Interviewer: What chemical problem does this site pose?

Designer: The target, a DksA C4-type domain-containing protein from Alcaligenaceae, presents aromatic and other nonpolar side chains among charged ones. Covering such a surface displaces water, which favors the oily groups but costs any charge left without a partner. None of the binders here has been made or assayed, so both structures and binding effects are predictions.

Interviewer: The target sequence is: MTEARARLDFLTVTYPRLFPVGPLAWGFEHGDGWTELIATLCERLNTILEADSDARFGVRQVKEKFGALRFYYELKQARDDTVRLIRQAVDLAETASASVCESCGRPSQMRRDDGWYTTRCELCYPNPA

The starting design, an 83-residue minibinder, is: QPLYPSGFIDREFILQVVNGGSDDPLDDFQRMFRRLRNTLVESTDPEDRRVFRRAEQLLEALAGLKSLSEEDVQRLIDIVESQ

A model of the two together, with the target as the first chain:
């Protein structure tokens, strides 16, 4: 288990309000390189929710899809401003993931290779032959 | 230099999502197109400006939809191929 993977798993302990049922059923379904991005998002979401004690939040799934982060959640009983702030925070993180190597976390851009989308730097995903 | 070539989103992507690549094609399209728009909003590169405008057209085509019809899918294809 990498240090990054252990850090991701520990987010469910650090932010119990984001993970009300504990660990995700499928874990974090992406490479280690997005660890810091996701940790930063979790801290932001937790701060937003602290301002809305009635809101009920839960992460459903966190994965890679078509080369970018997909962060699925449920939100109930939240004020309209809470809903908007959470949507904006998640959208910003998903957008940023297209500039961060999924494997190592260094700057990257999304590329399309033979019909597949990926965000990995050249060192982590060499050009196909 | 541009962040994305003008053909980054094409017919193949649209059909891949609709025909078996996704359990929620409408959501996948909205997320992909919003990401392109948001990433490119500040770019001044002419190629990026075209991709930005294309992303806006695609998002407008999806506005208010609850599901995708065959006509909706053809409209997306027409947009990506109208370059």
């Amino acid at each position: 288990m990498t240090e990054a993977r252990a850090r991701l798993d520990f987010l469910t302990v650090t932010y119990p309000r984001l993970f009300p049922v504990g660990p995700l059923a499928w874990g974090f379904e992406h490479g280690d390189g997005w660890t810091e991005l996701i940790a930063t998002l979790c801290e932001r979401l937790n701060t937003i929710l602290e301002a809305d004690s009635d809101a009920r939040f839960g992460v459903r799934q966190v994965k890679e899809k078509f080369g970018a982060l997909r962060f699925y959640y449920e939100l109930k009983q939240a004020r309209d401003d809470t809903v908007r702030l959470i949507r904006q925070a998640v959208d910003l993180a998903e957008t940023a993931s297209a500039s961060v190597c999924e494997s190592c976390g260094r700057p990257s851009q999304m590329r399309r290779d033979d019909g597949w989308y990926t965000t990995r730097c050249e060192l982590c995903y060499p050009n196909p032959a | 230099q541009p962040l994305y070539p003008s053909g980054f989103i094409d017919r193949e992507f649209i059909l891949q999502v609709v025909n078996g690549g996704s359990d929620d094609p409408l959501d996948d399209f909205q997320r992909m197109f919003r990401r392109l728009r948001n990433t490119l909003v500040e770019s001044t590169d002419p190629e990026d400006r075209r991709v930005f405008r294309r992303a806006e057209q695609l998002l407008e085509a999806l506005a208010g939809l609850k599901s995708l019809s065959e006509e909706d899918v053809q409209r997306l294809i027409d947009i990506v191929e109208s370059q």

Should I expect methionine in place of the binder's Arg31 to boost binding?

Designer: Yes, a boost is predicted, and this candidate becomes the running best, on which further mutations are made. The starting design has no reliable placement on the target, whereas Met31, in binder helix 2, rests against target Arg70. Removing a positive charge beside that arginine plausibly relieves repulsion.

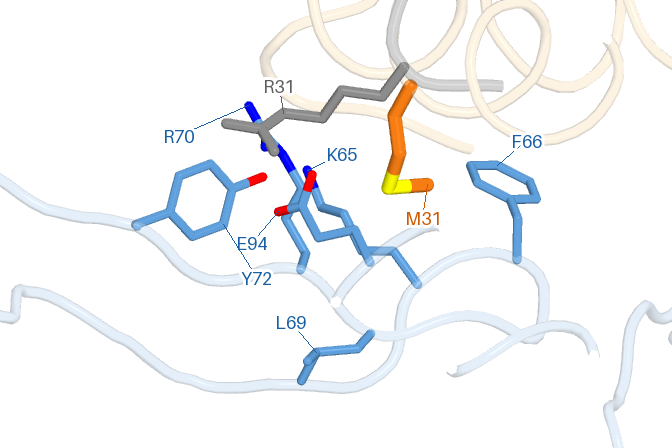
Methionine (orange) in place of Arg31 (gray), with target residues in blue, including Phe66, Arg70 and Tyr72. Here and below, any dashes link polar atoms that lie close in one sampled model; the text counts only contacts that most of the models share.

Interviewer: Does valine in place of Phe8 reduce binding to the target?

Designer: Yes, it sharply reduces predicted binding. Phe8, in a binder loop, lies against target Met110, Arg111, Arg112 and Tyr117, with backbone hydrogen bonds to the last two. With valine, no dependable complex emerges. A short, branched side chain may be unable to span that patch.

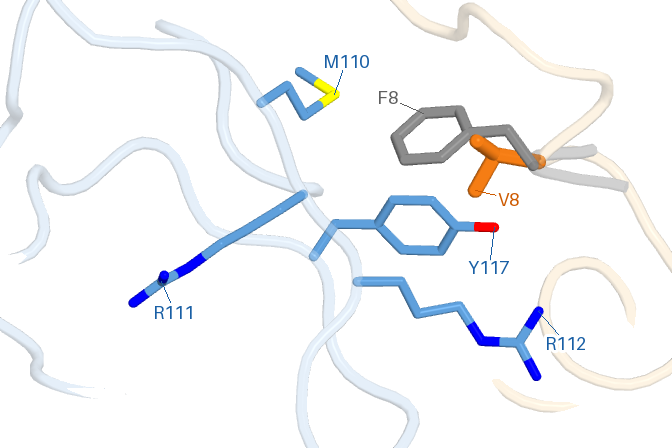
Valine in place of Phe8, with target Met110, Arg111, Arg112 and Tyr117.

Interviewer: Does glutamine in place of both Asp10 and Asp27 sacrifice binding strength?

Designer: Yes, much of the predicted strength is sacrificed. The binder's loop residue Asp10 forms a salt bridge with target Arg112, while Asp27 in helix 2 bridges to target Arg70 and hydrogen-bonds to target Tyr72. The candidate has no clear docking position. Lost charge pairing is a likely cause, though the two effects cannot be separated.

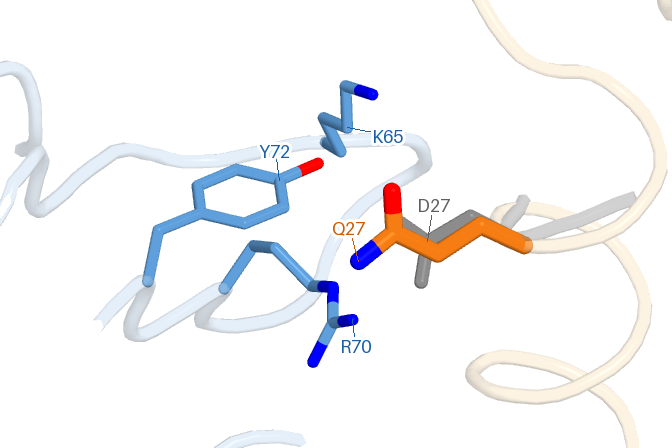
Glutamine in place of Asp27, overlaid on the earlier design's pose, with target Lys65, Arg70 and Tyr72.

Interviewer: Should I expect serine in place of Asp23, with glycine in place of Asp27, to boost binding?

Designer: No, expect a steep decline. Asp23, in a binder loop, only grazes target Lys65, so I suspect the loss of Asp27's bonds to target Arg70 and Tyr72 matters more. Glycine can also loosen a helix. Neither mutation is isolated, however, and the candidate's placement is uncertain.

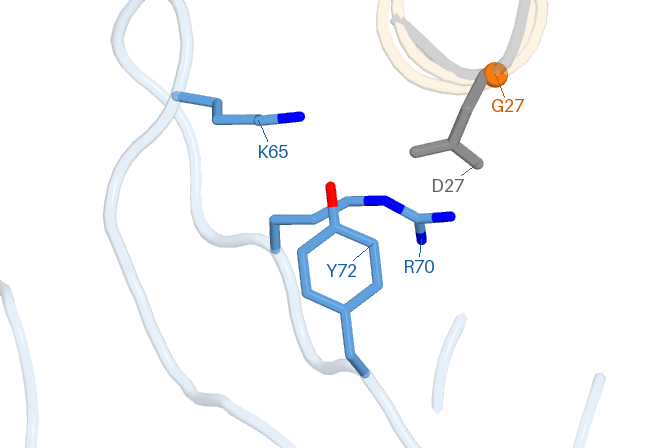
Glycine in place of Asp27, overlaid on the earlier design's pose, with target Lys65, Arg70 and Tyr72.

Interviewer: Does serine in place of Asp10, on its own, reduce binding?

Designer: Yes, it reduces modelled binding. Serine cannot replace the salt bridge to target Arg112, and the binder no longer settles convincingly. That charge pair probably helps anchor the loop.

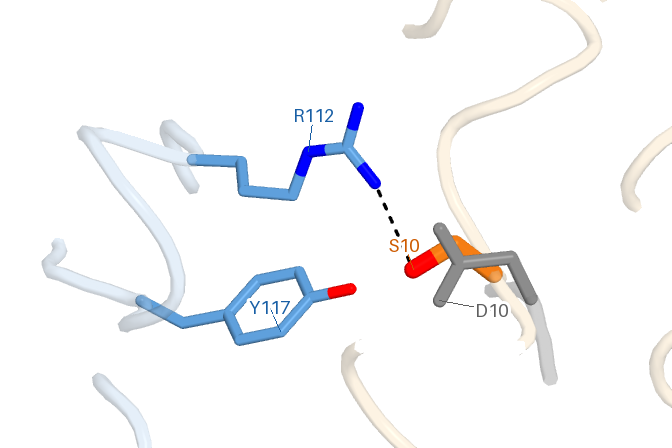
Serine in place of Asp10, with target Arg112 and Tyr117.

Interviewer: Does valine in place of Arg35 sacrifice binding strength?

Designer: No, predicted strength improves greatly, and Val35 joins Met31 in the running best. From helix 2, Arg35 hydrogen-bonds to the backbone of target Phe66 and presses on target Ala68, Ala98 and Met110. Valine only brushes those three and target Glu94 and Thr95, while binder Asn38 gains a hydrogen bond to target Asp91. A compact side chain may let the helix seat better.

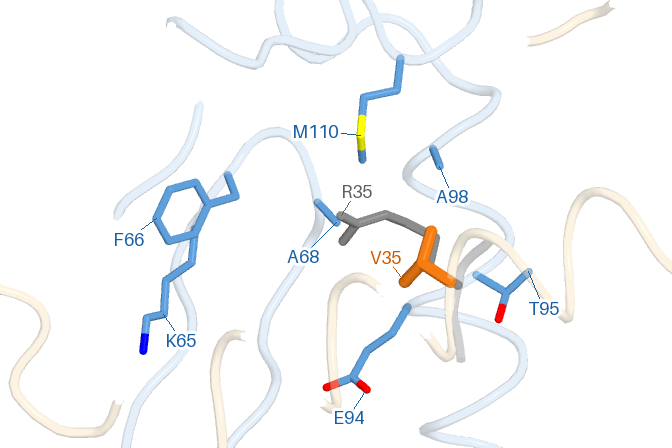
Valine in place of Arg35, with target Phe66, Ala68, Glu94, Thr95, Ala98 and Met110.

Interviewer: Should I expect histidine in place of Tyr4 to boost binding?

Designer: No, expect a decline. Tyr4, in the binder's opening loop, leans on target Met110, whereas histidine finds no lasting contact. Binder Phe8 also loses its backbone hydrogen bond to target Tyr117, and binder Ile9 and Met32 lose their packing there. The tyrosine may steady the whole loop.

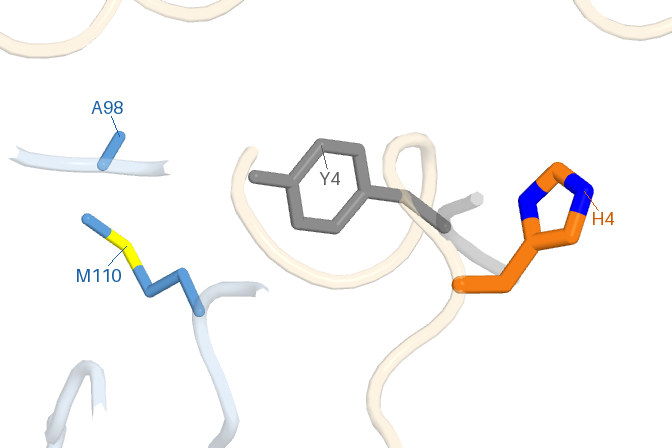
Histidine in place of Tyr4, with target Ala98 and Met110.

Interviewer: Does proline in place of Leu3 reduce binding?

Designer: Yes, a reduction is predicted. Leu3, in the same loop, makes a backbone hydrogen bond to target Gln109, which proline merely skims. Binder Pro5 gains contact with target Met110, but binder Ile9 leaves target Tyr117. Proline restricts the backbone and lacks an amide hydrogen, and either could cost that bond.

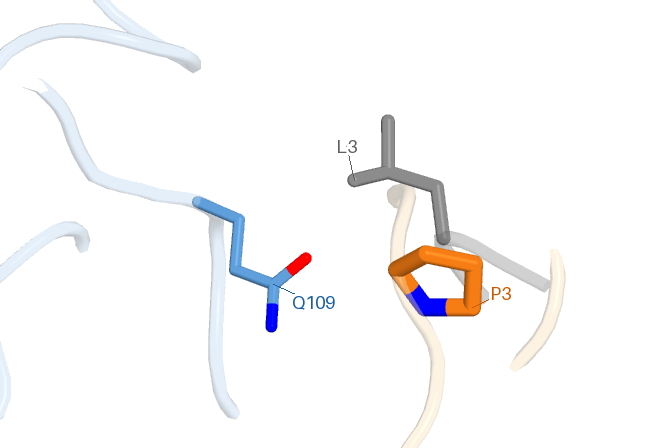
Proline in place of Leu3, with target Gln109.

Interviewer: Does lysine in place of Arg34 sacrifice binding strength?

Designer: No, computed strength is about preserved, and the running best keeps Arg34. Lysine retains the salt bridge from helix 2 to target Asp91, although arginine's packing and binder Asn38's hydrogen bond to that residue disappear. The positive charge may be enough here.

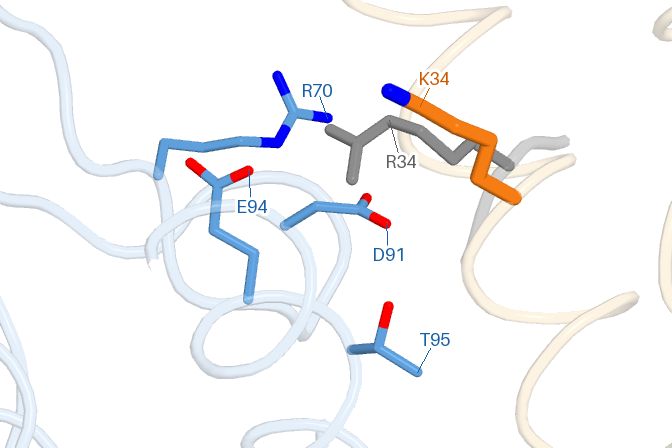
Lysine in place of Arg34, with target Arg70, Asp91, Glu94 and Thr95.

Interviewer: Should I expect phenylalanine in place of Ile9 to boost binding?

Designer: No, expect it to weaken. Either side chain at this loop position sits against target Tyr117. Binder Asn38 loses its hydrogen bond to target Asp91, but that happens harmlessly with Lys34, so the contacts do not explain the decline.

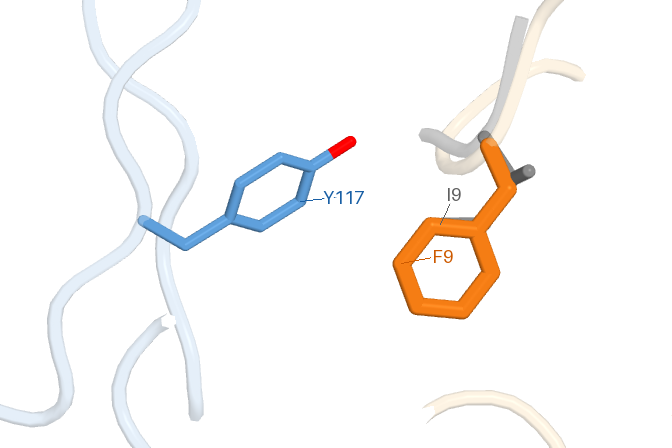
Phenylalanine in place of Ile9, with target Tyr117.

Interviewer: Does histidine in place of Val35, with threonine in place of Asn38, reduce binding?

Designer: Yes, the pair reduces predicted binding. In helix 2, His35 settles against target Ala98 and Met110, but Thr38 only grazes target Thr95, giving up asparagine's hydrogen bonds to it and to target Asp91. Other contacts shift both ways: binder Ser22 gains a hydrogen bond to target Lys65, for example, while binder Asp27 loses one to target Tyr72. Either added bulk or lost bonds could be responsible.

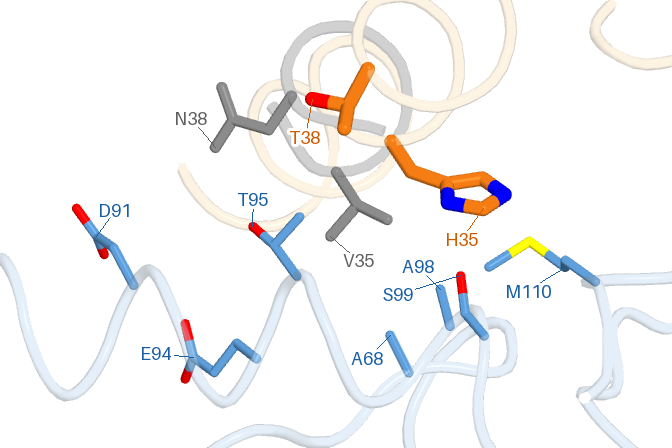
Histidine in place of Val35 and threonine in place of Asn38, with target Asp91, Thr95, Ala98 and Met110.

Interviewer: Does methionine in place of Phe8 sacrifice binding strength?

Designer: No, modelled strength is roughly preserved, and Phe8 stays. Methionine keeps both backbone hydrogen bonds and still covers target Met110, Arg111 and Tyr117, though packing on target Arg112 lapses, as does binder Ile9's on target Tyr117. Set beside valine, this suggests that reach matters more than an aromatic ring.

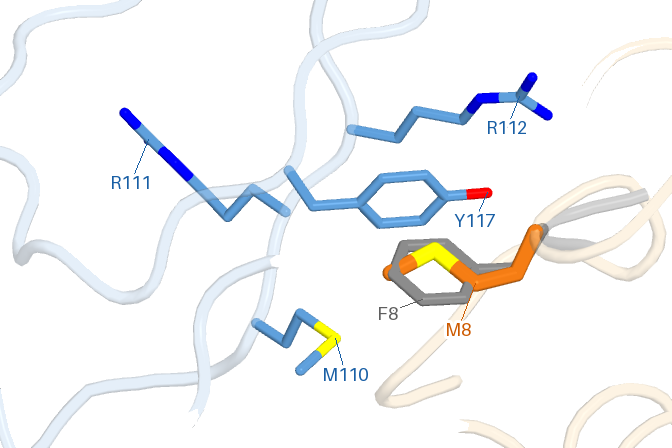
Methionine in place of Phe8, with target Met110, Arg111, Arg112 and Tyr117.

Interviewer: Should I expect serine in place of Met31, with phenylalanine in place of Met32, to boost binding?

Designer: Yes, a boost is predicted, and both helix 2 mutations enter the running best. Ser31 still meets target Arg70, and Phe32 inherits methionine's contacts with target Phe66, Met110 and Tyr117. Binder Asp27 and Val35 gain packing, while binder Ile9, Glu12 and Gln16 lose contacts. The ring may fill the nonpolar patch better, but neither mutation can be credited alone.

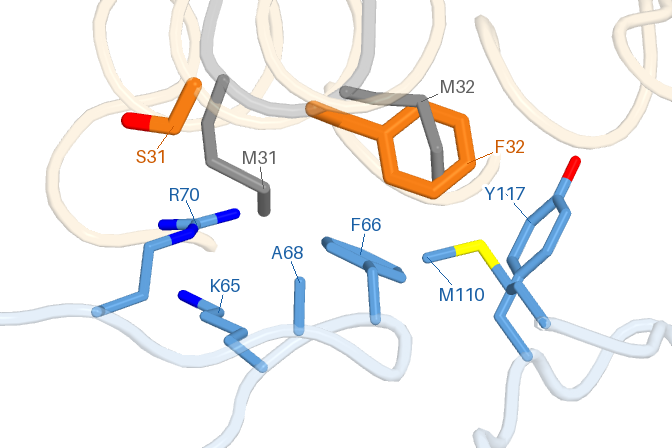
Serine in place of Met31 and phenylalanine in place of Met32, with target Phe66, Arg70, Met110 and Tyr117.

Interviewer: Does aspartate in place of both Phe13 and Ser22 reduce binding?

Designer: Yes, predicted binding falls a long way. Phe13, in binder helix 1, nestles against target Phe66 and Tyr117. Asp13 loses the former, but adds a hydrogen bond to the latter and a salt bridge to target Arg112. In a binder loop, Asp22 turns serine's faint touch on target Lys65 into another salt bridge. These new bonds apparently cannot make up for the lost packing.

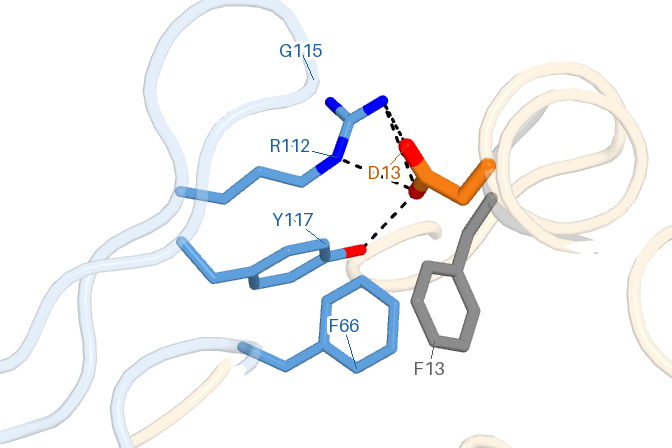
Aspartate in place of Phe13, with target Phe66, Arg112, Gly115 and Tyr117.

Interviewer: Does aspartate in place of Phe13 alone sacrifice binding strength?

Designer: Yes, the predicted loss is again large, so this mutation suffices. Asp13 makes the same polar bonds and again abandons target Phe66. In both candidates, binder Leu3 and Phe8 also lose packing on target Gln109 and Arg111, respectively. I infer that these target aromatics favor nonpolar cover, and that stripping water from aspartate costs more than its bonds repay.

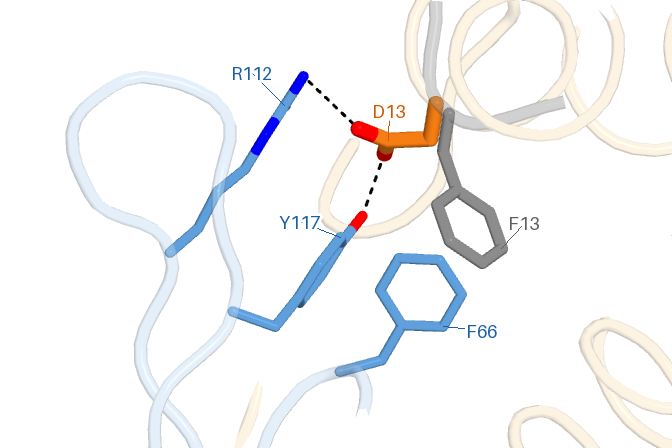
Aspartate in place of Phe13, with target Phe66, Arg112 and Tyr117.

Interviewer: Should I expect tyrosine in place of Asp28 to boost binding?

Designer: No, expect a large decline. Asp28, in helix 2, lies against target Lys65 and Phe66 and forms salt bridges with target Lys65 and Arg70. Tyrosine keeps the packing but neither bridge, and binder Asp27 loses its hold on target Tyr72. Negative charge seems to be what this position needs.

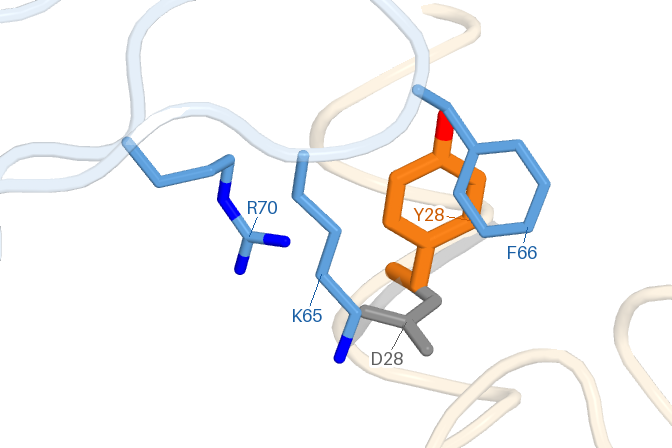
Tyrosine in place of Asp28, with target Lys65, Phe66 and Arg70.

Interviewer: Does aspartate in place of Glu12 reduce binding?

Designer: No, predicted binding holds about level, and Glu12 stays. From helix 1, either acid scarcely reaches target Arg112, so shortening the side chain probably gives up little.

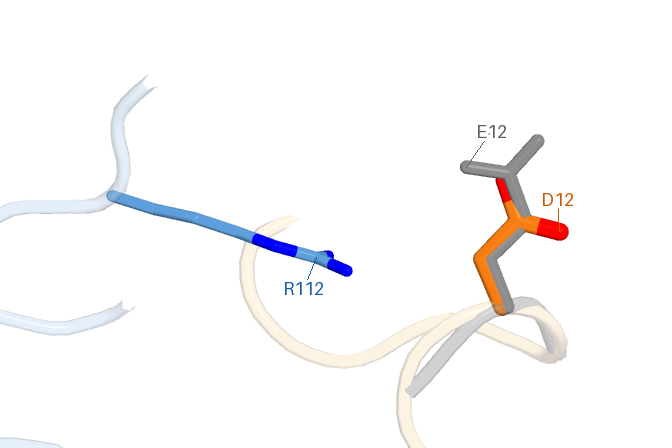
Aspartate in place of Glu12, with target Arg112.

Interviewer: Which candidate ranks best overall?

Designer: The one with serine in place of the original Arg31, phenylalanine in place of Met32 and valine in place of Arg35. It is predicted to bind far better than the start, with a well-defined interface.

Its sequence is: QPLYPSGFIDREFILQVVNGGSDDPLDDFQSFFRVLRNTLVESTDPEDRRVFRRAEQLLEALAGLKSLSEEDVQRLIDIVESQ

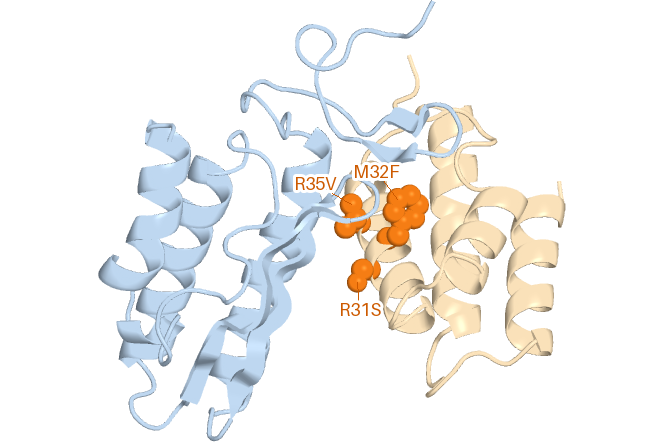
The final complex, with the target pale blue, the binder pale orange and the side chains that differ from the start as orange spheres.

Interviewer: What does this target want from a binder?

Designer: The predictions favor a nonpolar center flanked by acids. Binder Phe13 and Phe32, helped by Tyr4 and Val17, cover the patch formed by target Phe66, Met110 and Tyr117. Binder position 8 takes a large nonpolar side chain, phenylalanine or methionine, and backbone hydrogen bonds there and at Leu3 secure the loop. The binder's Asp10, Asp27 and Asp28 pair with the target's Arg112, Arg70 and Lys65.

Along binder helix 2, the predictions favor an uncharged residue at 31, compact valine at 35 and probably a hydrogen-bonding asparagine at 38, with arginine or lysine acceptable at 34. They disfavor arginine at 31 or 35, removing the paired acids, and disturbing the loop with proline at 3, histidine at 4, valine at 8 or phenylalanine at 9. They also weigh heavily against trading Phe13 for aspartate, even though it brings a new salt bridge.